# Editing a three-helix minibinder against a HEPN domain

The target is a HEPN domain-containing protein from Planctomycetia, a class of bacteria; the sequence used here may be one domain of a longer protein. HEPN domains are a widespread helical family, and many of them act on RNA.

Target sequence: MSDTRLMDLEAAWREREIEAAKLVADHPSTGLALRIYALEIRLKTLICKTLAIPFLPRQCKTHAIDELIVFTGFSSELDDPANAGIRQNWELLVDFARNRLNGIRYLPAGALDGDDLALYLSALDDPKDGVWTWLSRHP

The binder is a 93-residue minibinder with three helices and a long loop between the first two.

Starting design: RRRRRRRRRILRRRRGRRRGWRREPRRFNKEELKDFVKEIIEQMKEQGASQGAKADSIKNILKVVRQYLKYTGDSDDDEVLRVFAEMMLKFLQ

Computed backbone of the complex, before any changes:
Amino acid sequence: MSDTRLMDLEAAWREREIEAAKLVADHPSTGLALRIYALEIRLKTLICKTLAIPFLPRQCKTHAIDELIVFTGFSSELDDPANAGIRQNWELLVDFARNRLNGIRYLPAGALDGDDLALYLSALDDPKDGVWTWLSRHP
Amino acid sequence: RRRRRRRRRILRRRRGRRRGWRREPRRFNKEELKDFVKEIIEQMKEQGASQGAKADSIKNILKVVRQYLKYTGDSDDDEVLRVFAEMMLKFLQ
């Protein structure tokens, strides 16, 4: 059975973030896709850290970020009214991952609307309500 | 203002799907959940975790199990949680 190590996942999401940062200005669809891959991988690290284990459990080997957030133990924070902005941004990112991510590989540059791009990047990085910002407040 | 209107348009189109981001996950029956907890216990044994670290991990495992049962819609099975708590306490003796 192939083991998925926390230490490899830690390196992997950082590498995806570096790659995304290099690409987003000139290749925004690919840059955004890499940001979503980094998010998935980071959620997997947070699962391992919450559970204090060095290997990702078999049941967490999924691409579904809506399932992964549950295994982190943090999903109830999205139900807190104080986090409504984070929840809205989470819903946008889940919608993108479900419905748009796989399709953008078949589309030319510019097919992702610039306003949509800005919306998804803000959903990740907003200093108050960004999902990446929120997750960074956890180990 | 355009971002707020665009956000509403994207999310409104998707609202027919089970209260936003939550939806029915892949099937997870009681035996699969038991296997999940057992795998975590086995990893903790391999690490040689202290009794304090084991106790902290039990709290977090139960938190995750409870959140998963809520996510699947099986949210009030206190008997399942009690069985897992007992299994974990037995492991840590």

The site on the target is mostly helical and has two characters. One part is acidic, with Asp66, Glu67, Asp79, Asp95, Asp113, Asp115 and Asp116. The other is greasy, with Leu51, Ile53, Phe55, Pro57, Val70 and Phe71. In the starting model, binder helix 1 lay along the target's Leu92, Asp95 and Leu119, the loop crossed the middle of the site, and helices 2 and 3 covered the greasy part.

Structures and outcomes alike are computed, not measured: each effect on binding is inferred from how a structure prediction model scored the interface. Each trial below changed two residues in the running best, the best design found up to that point, which at first was the starting design.

## Trial 1: R3T + F36E

Predicted affinity fell sharply with R3T + F36E, and the running best stayed as it was. In that design, Arg3 on binder helix 1 rested against the target's Leu119, while Phe36 on helix 2 sat among Leu51, Pro57, Gln59 and Phe71. The variant had no reliable predicted placement, so its new contacts can't be read. A likely factor is the loss of a large aromatic side chain from a mostly nonpolar pocket, but the two edits were not separated.

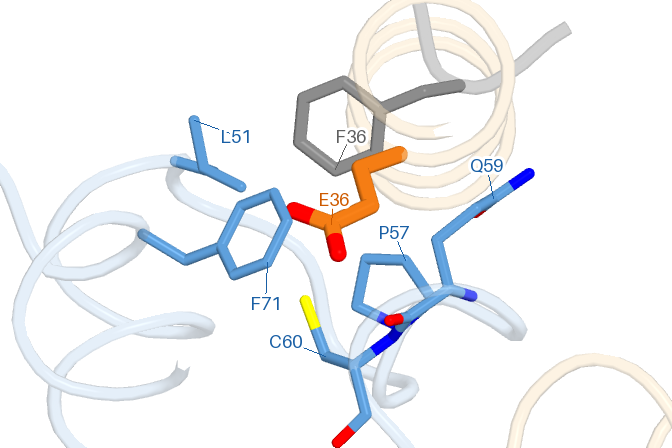
F36E on the binder, with the old side chain in gray, the new one in orange and the target's Leu51, Pro57, Gln59, Cys60 and Phe71 in blue. These views use one predicted model apiece and draw its polar contacts as dashes; some don't hold up in repeat predictions, and the text doesn't count them.

## Trial 2: F36V + Q67M

F36V + Q67M also brought a large fall in predicted affinity, so neither edit was kept. Phe36 had the same greasy neighbors as before. On binder helix 3, Gln67 rested on the target's Gly73 and hydrogen-bonded to Ser75, Ser76 and the backbone of Gly73 and Ser75. Again the model gave no dependable placement. Valine is nonpolar but much smaller than phenylalanine, which may have left the pocket poorly filled; losing glutamine's polar group could have mattered too.

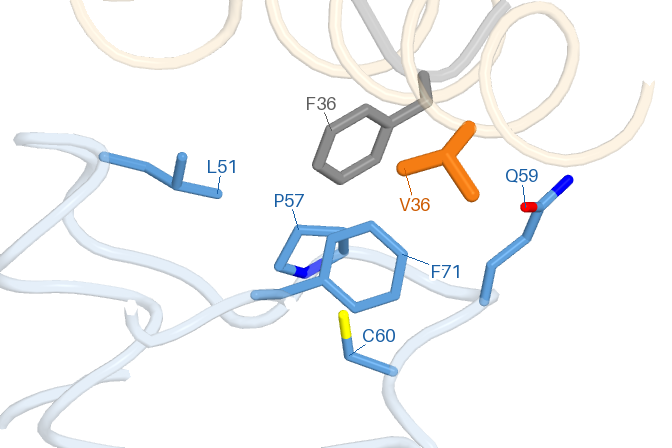
F36V on the binder, beside the target's Leu51, Pro57, Gln59, Cys60 and Phe71.

## Trial 3: R22S + Q67Y

With R22S + Q67Y, predicted affinity was essentially unchanged, and the running best was retained. Arg22, in the binder's loop, had formed a salt bridge with the target's Asp79 while lying near the like-charged Arg87. Ser22 made only slight contact with Glu91 and Arg98. Tyr67 gave up glutamine's hydrogen bonds but lay against Val70 and Ser75. Binder Trp21 lost its contacts with Asp66, Ile69 and Leu78, while Ser57 gained a hydrogen bond to the backbone of Leu51. These gains and losses may roughly have balanced.

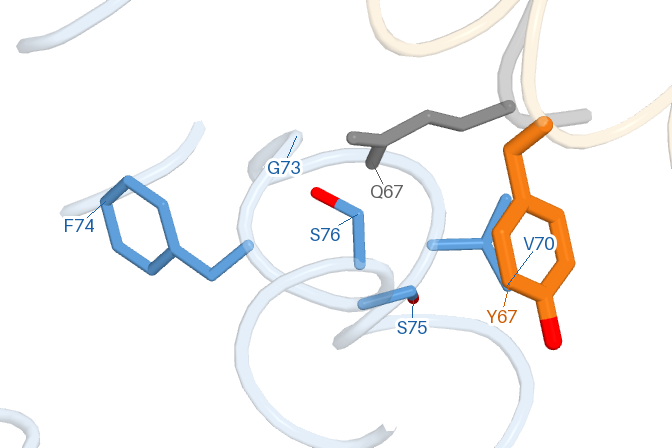
Q67Y on the binder, beside the target's Val70, Gly73, Phe74, Ser75 and Ser76.

## Trial 4: R14Y + P25L

Predicted affinity rose with R14Y + P25L, and both edits were carried forward in a new running best. On binder helix 1, Arg14 had paired with the target's Asp95 and touched Asn99. Tyr14 kept a hydrogen bond to Asp95 and also rested on Glu91. In the loop, Pro25 had no steady target contact, whereas Leu25 reached Asp66, Glu67 and Val70. The added nonpolar contact with Val70 plausibly helped, though the pair was tested only together. It came at some cost, since binder Arg23 lost its salt bridge with Asp66.

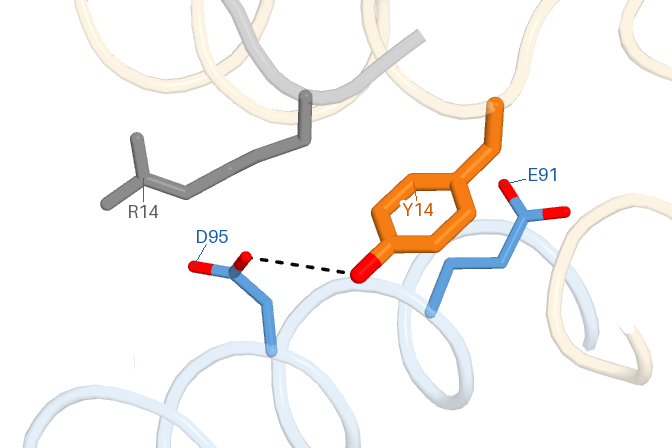
R14Y on the binder, beside the target's Glu91 and Asp95.

## Trial 5: L25F + Q43N

L25F + Q43N sent predicted affinity down steeply, and the running best did not change. Phe25 touched only the target's Glu67, losing the contacts Leu25 had made with Asp66 and Val70. On binder helix 2, Gln43 had rested on Ile53, Pro54 and Phe55 and hydrogen-bonded to the backbone of Phe55; Asn43 kept only the packing against Phe55. Asparagine's shorter side chain probably explains part of that lost reach. Which edit cost more is unknown.

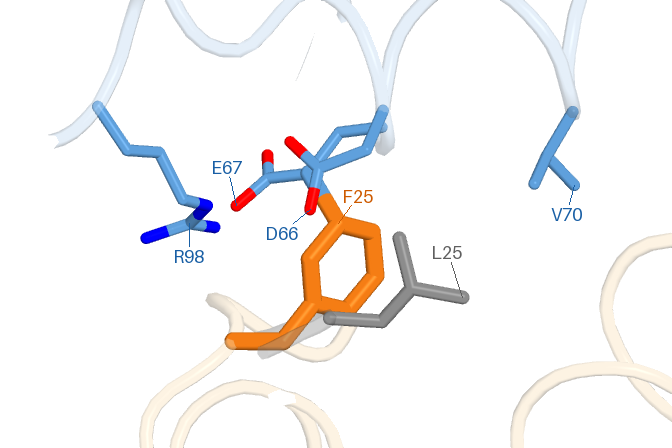
L25F on the binder, beside the target's Asp66, Glu67, Val70 and Arg98.

## Trial 6: R13K + Y68D

For R13K + Y68D, the predicted affinity dropped heavily, and the running best stood. Lys13, on binder helix 1, kept the salt bridge that Arg13 had made with the target's Asp95. Tyr68, on helix 3, had rested against Val70 and Phe71, but Asp68 only grazed Val70. The contacts therefore point toward position 68, where an aromatic ring gave way to a small charged group beside nonpolar residues. That remains an inference, as Y68D was not tried alone.

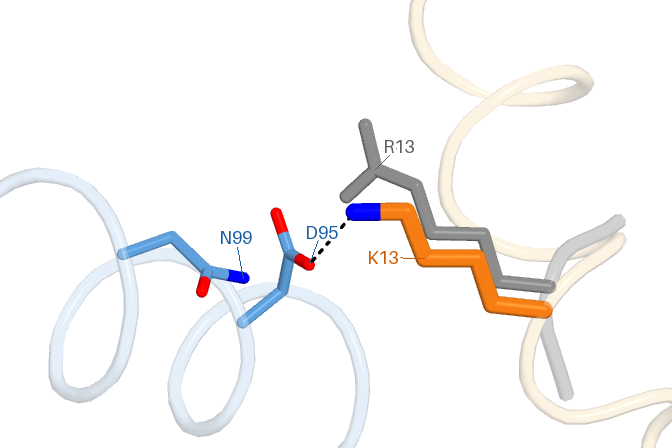
R13K on the binder, beside the target's Asp95 and Asn99.

## Trial 7: E39K + Y68L

E39K + Y68L was predicted to bind far more weakly than the running best, which was kept. Leu68 still lay against the target's Val70 and Phe71, so the listed contacts show no loss there. On binder helix 2, Glu39 had touched Pro57 and hydrogen-bonded to the backbone of Arg58; Lys39 had only slight contact with Gln59. Putting a positive charge near Arg58 was probably unfavorable, but losing the aromatic ring at position 68 can't be ruled out.

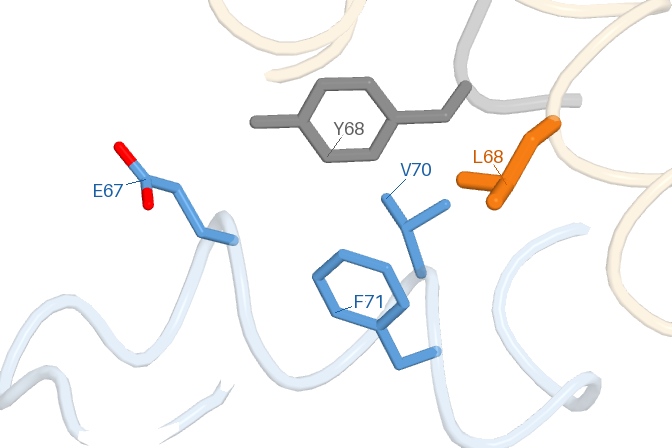
Y68L on the binder, beside the target's Glu67, Val70 and Phe71.

## Trial 8: D35P + Y71N

Predicted affinity fell a long way with D35P + Y71N, and the edits were dropped. Asp35, on binder helix 2, had formed a salt bridge with the target's Arg58, which an uncharged proline cannot replace. Tyr71, on helix 3, had rested on Val70 and hydrogen-bonded to Ser75; Asn71 kept only a faint contact with Val70. Both positions lost something, so the drop can't be divided between them.

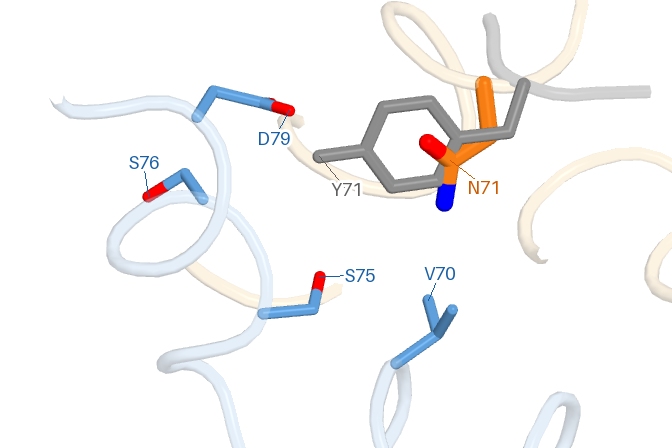
Y71N on the binder, beside the target's Val70, Ser75, Ser76 and Asp79.

## Trial 9: R3K + E39D

R3K + E39D left predicted affinity about level, and the running best was retained. Lys3 rested against the target's Ala118 and Leu119 just as Arg3 had. Asp39 made lighter contact with Pro57 and Arg58 than Glu39 did. Both edits preserved charge, which may be why the change was tolerated. Binder Glu32 also gained a salt bridge with Arg58.

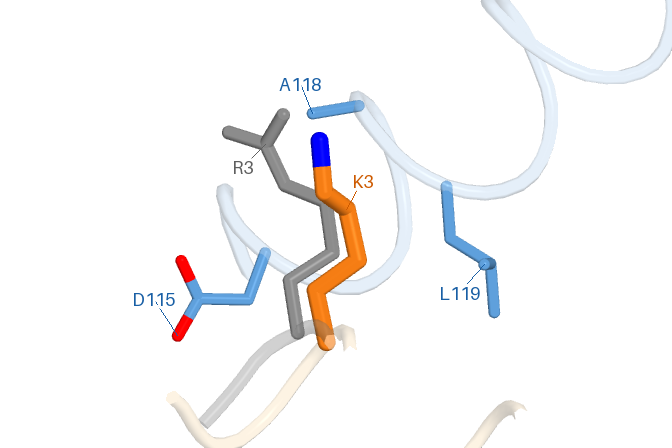
R3K on the binder, beside the target's Asp115, Ala118 and Leu119.

## Trial 10: Y14V + E39W

With Y14V + E39W, predicted affinity fell plainly, so the running best remained. Val14 still touched the target's Glu91 and Asp95 but lost tyrosine's hydrogen bond to Asp95. Trp39 gained broad contact with Ile53, Phe55, Leu56 and Pro57, yet gave up glutamate's hydrogen bond to the backbone of Arg58. Extra greasy contact did not make up the difference, perhaps because the negative charge near Arg58 was gone.

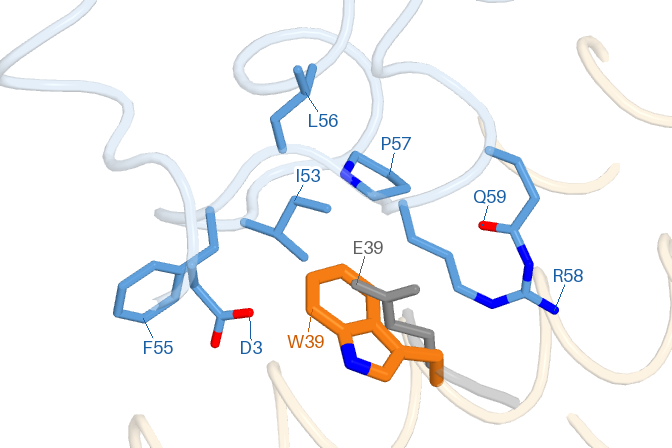
E39W on the binder, beside the target's Asp3, Ile53, Phe55, Leu56, Pro57, Arg58 and Gln59.

## Trial 11: R6E + M44I

Predicted affinity barely moved with R6E + M44I, and neither edit was adopted. Arg6, on binder helix 1, had formed salt bridges with the target's Asp113 and Asp116; Glu6 only brushed Asp116. On helix 2, Met44 and Ile44 both made slight contacts around Ile53. Reversing a charge beside acidic residues would normally be expected to hurt, but binder Arg2 picked up a salt bridge with Asp113, which may have softened the loss.

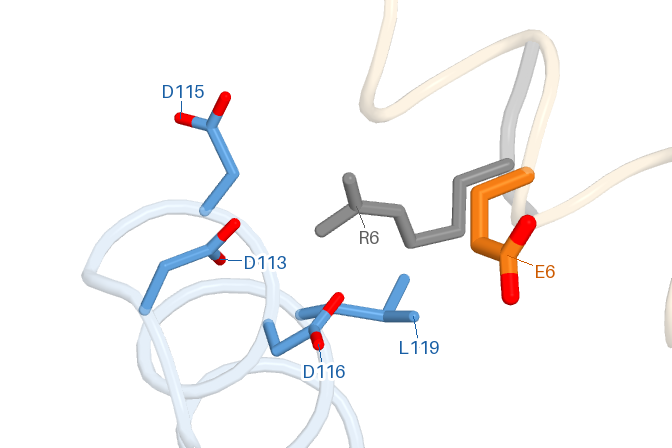
R6E on the binder, beside the target's Asp113, Asp115, Asp116 and Leu119.

## Trial 12: E39M + Q47R

E39M + Q47R lowered predicted affinity plainly, leaving the running best in place. Met39 rested on the target's Pro57 and Arg58 but lacked glutamate's hydrogen bond to the backbone of Arg58. Farther along binder helix 2, Arg47 exchanged glutamine's contact with Pro54 for a hydrogen bond to the backbone of Ala52. Losing the negative charge near Arg58 is one plausible cause, though Q47R may have contributed.

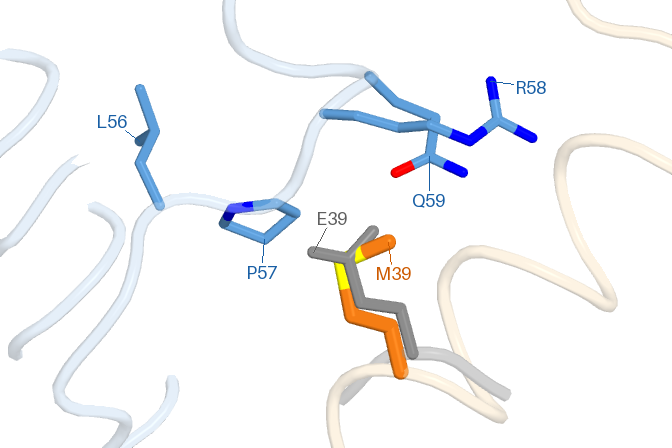
E39M on the binder, beside the target's Leu56, Pro57, Arg58 and Gln59.

## Trial 13: L11F + E39K

The predicted affinity of L11F + E39K was far below that of the running best, which was kept. Leu11, on binder helix 1, had touched the target's Gln88 and Leu92; Phe11 kept only Gln88. Lys39 had no steady target contact at all. As in trial 7, a positive charge near Arg58 was probably a poor match, but the lost contact with Leu92 may also have counted.

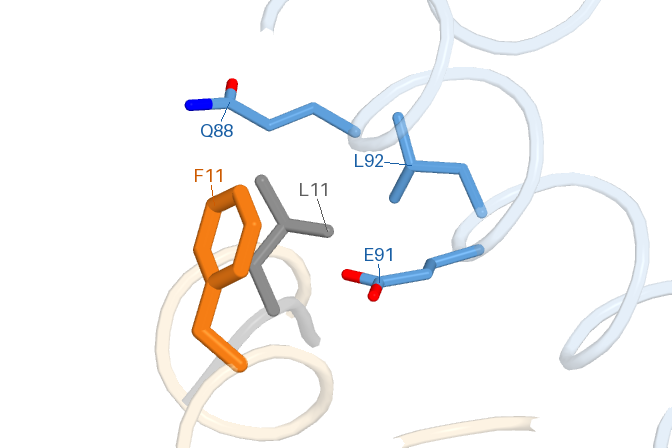
L11F on the binder, beside the target's Gln88, Glu91 and Leu92.

## Trial 14: W21M + Q67M

W21M + Q67M gave a plain fall in predicted affinity, and the running best was unchanged. Trp21, in the binder's loop, had spread over the target's Asp66, Ile69, Ser75, Leu78, Trp90 and Glu91, while Met21 held none of them steadily. Position 67 made only slight contacts before and after. The likelier loss is thus tryptophan's large aromatic surface, although the edits were not separated.

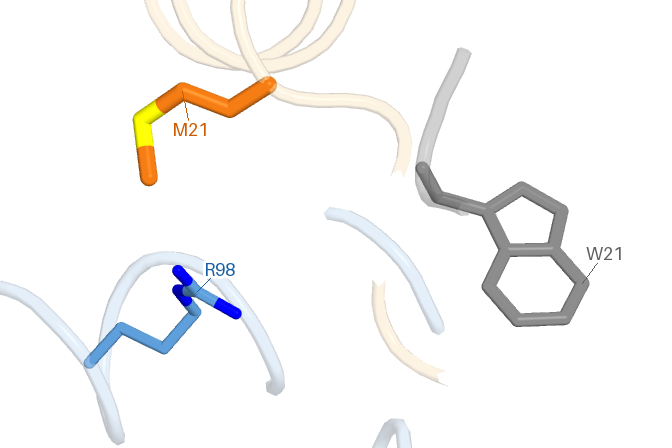
W21M on the binder, beside the target's Arg98.

## Trial 15: E24R + Q47E

Predicted affinity rose with E24R + Q47E, so both edits were carried forward in a new running best. On binder helix 2, Gln47 had rested on the target's Pro54; Glu47 instead formed a salt bridge with Arg5, despite lying near the like-charged Asp3. In the loop, Arg24 still packed against Arg98, but now with matching charges close together. The salt bridge with Arg5 is a plausible source of the gain, whereas the contacts at position 24 offer no clear reason for one.

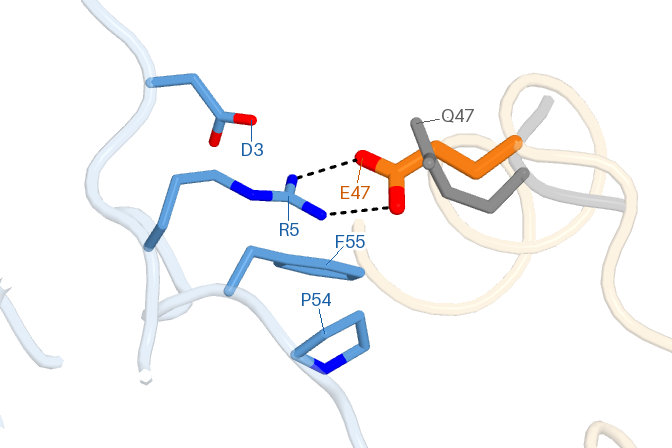
Q47E on the binder, beside the target's Asp3, Arg5, Pro54 and Phe55.

## Trial 16: I61E + Y71W

I61E + Y71W cut predicted affinity severely, and the running best was kept. On binder helix 3, Ile61 had only grazed the target's Leu51, while Tyr71 had touched Val70 and Ser75 and hydrogen-bonded to the backbone of Ser76. The variant had no trustworthy placement, so the contacts can't explain the result. A charged glutamate near Leu51 may have been unwelcome, but Y71W could equally have been responsible.

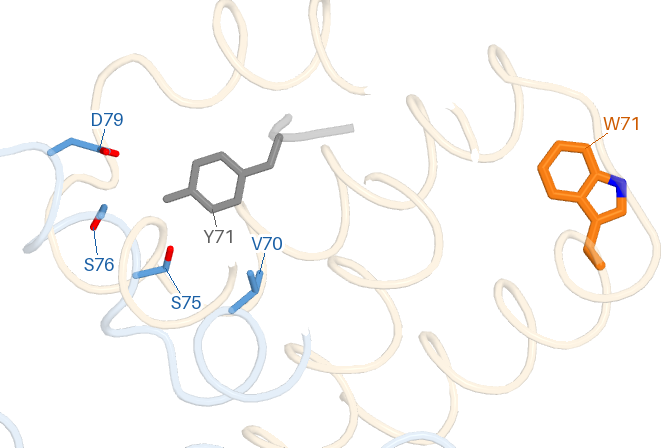
Y71W on the binder, beside the target's Val70, Ser75, Ser76 and Asp79.

## The best design: R14Y + P25L + E24R + Q47E

The overall best was the design from trial 15, which carries four edits and has a higher predicted affinity than the starting design.

Final design: RRRRRRRRRILRRYRGRRRGWRRRLRRFNKEELKDFVKEIIEQMKEEGASQGAKADSIKNILKVVRQYLKYTGDSDDDEVLRVFAEMMLKFLQ

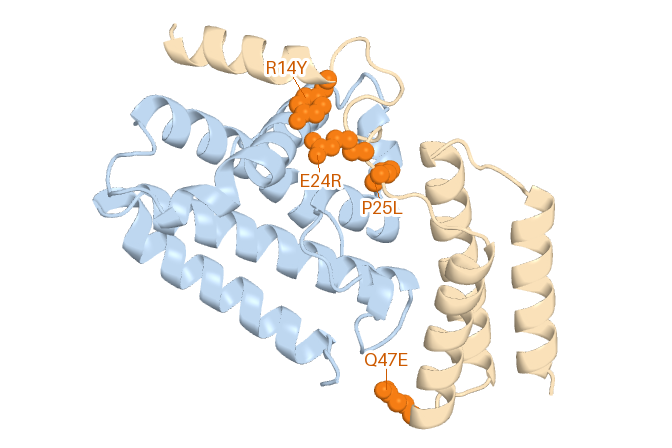
The whole final complex, with the target in pale blue, the binder in pale orange and the side chains that differ from the start as orange spheres.

## What this target wants from a binder

The predictions favor aromatic side chains where the binder meets the greasy part of the site. Phe36 faces Pro57, Gln59 and Phe71, and Tyr68 faces Val70 and Phe71; both replacements tried at each position came with large predicted losses. Tyr71, near Val70 and Ser75, followed the same pattern, and even tryptophan did not serve there. Trp21 in the loop also looks worth keeping. Leu25 suits the spot near Val70 better than phenylalanine did, as far as paired edits can show.

Charge should complement the target. Acidic residues fit near Arg58: at position 39, aspartate was tolerated, while lysine, methionine and tryptophan all accompanied losses. Glu47 can pair with Arg5. Along helix 1, basic residues suit the acidic stretch, and Tyr14 can hydrogen-bond to Asp95. Not every charge is critical, since R6E and R22S each appeared in trials with little predicted change.

The predictions advise against small or charged replacements in the greasy pocket and positive charge near Arg58. Because every trial joined two edits, these remain leads to test one at a time.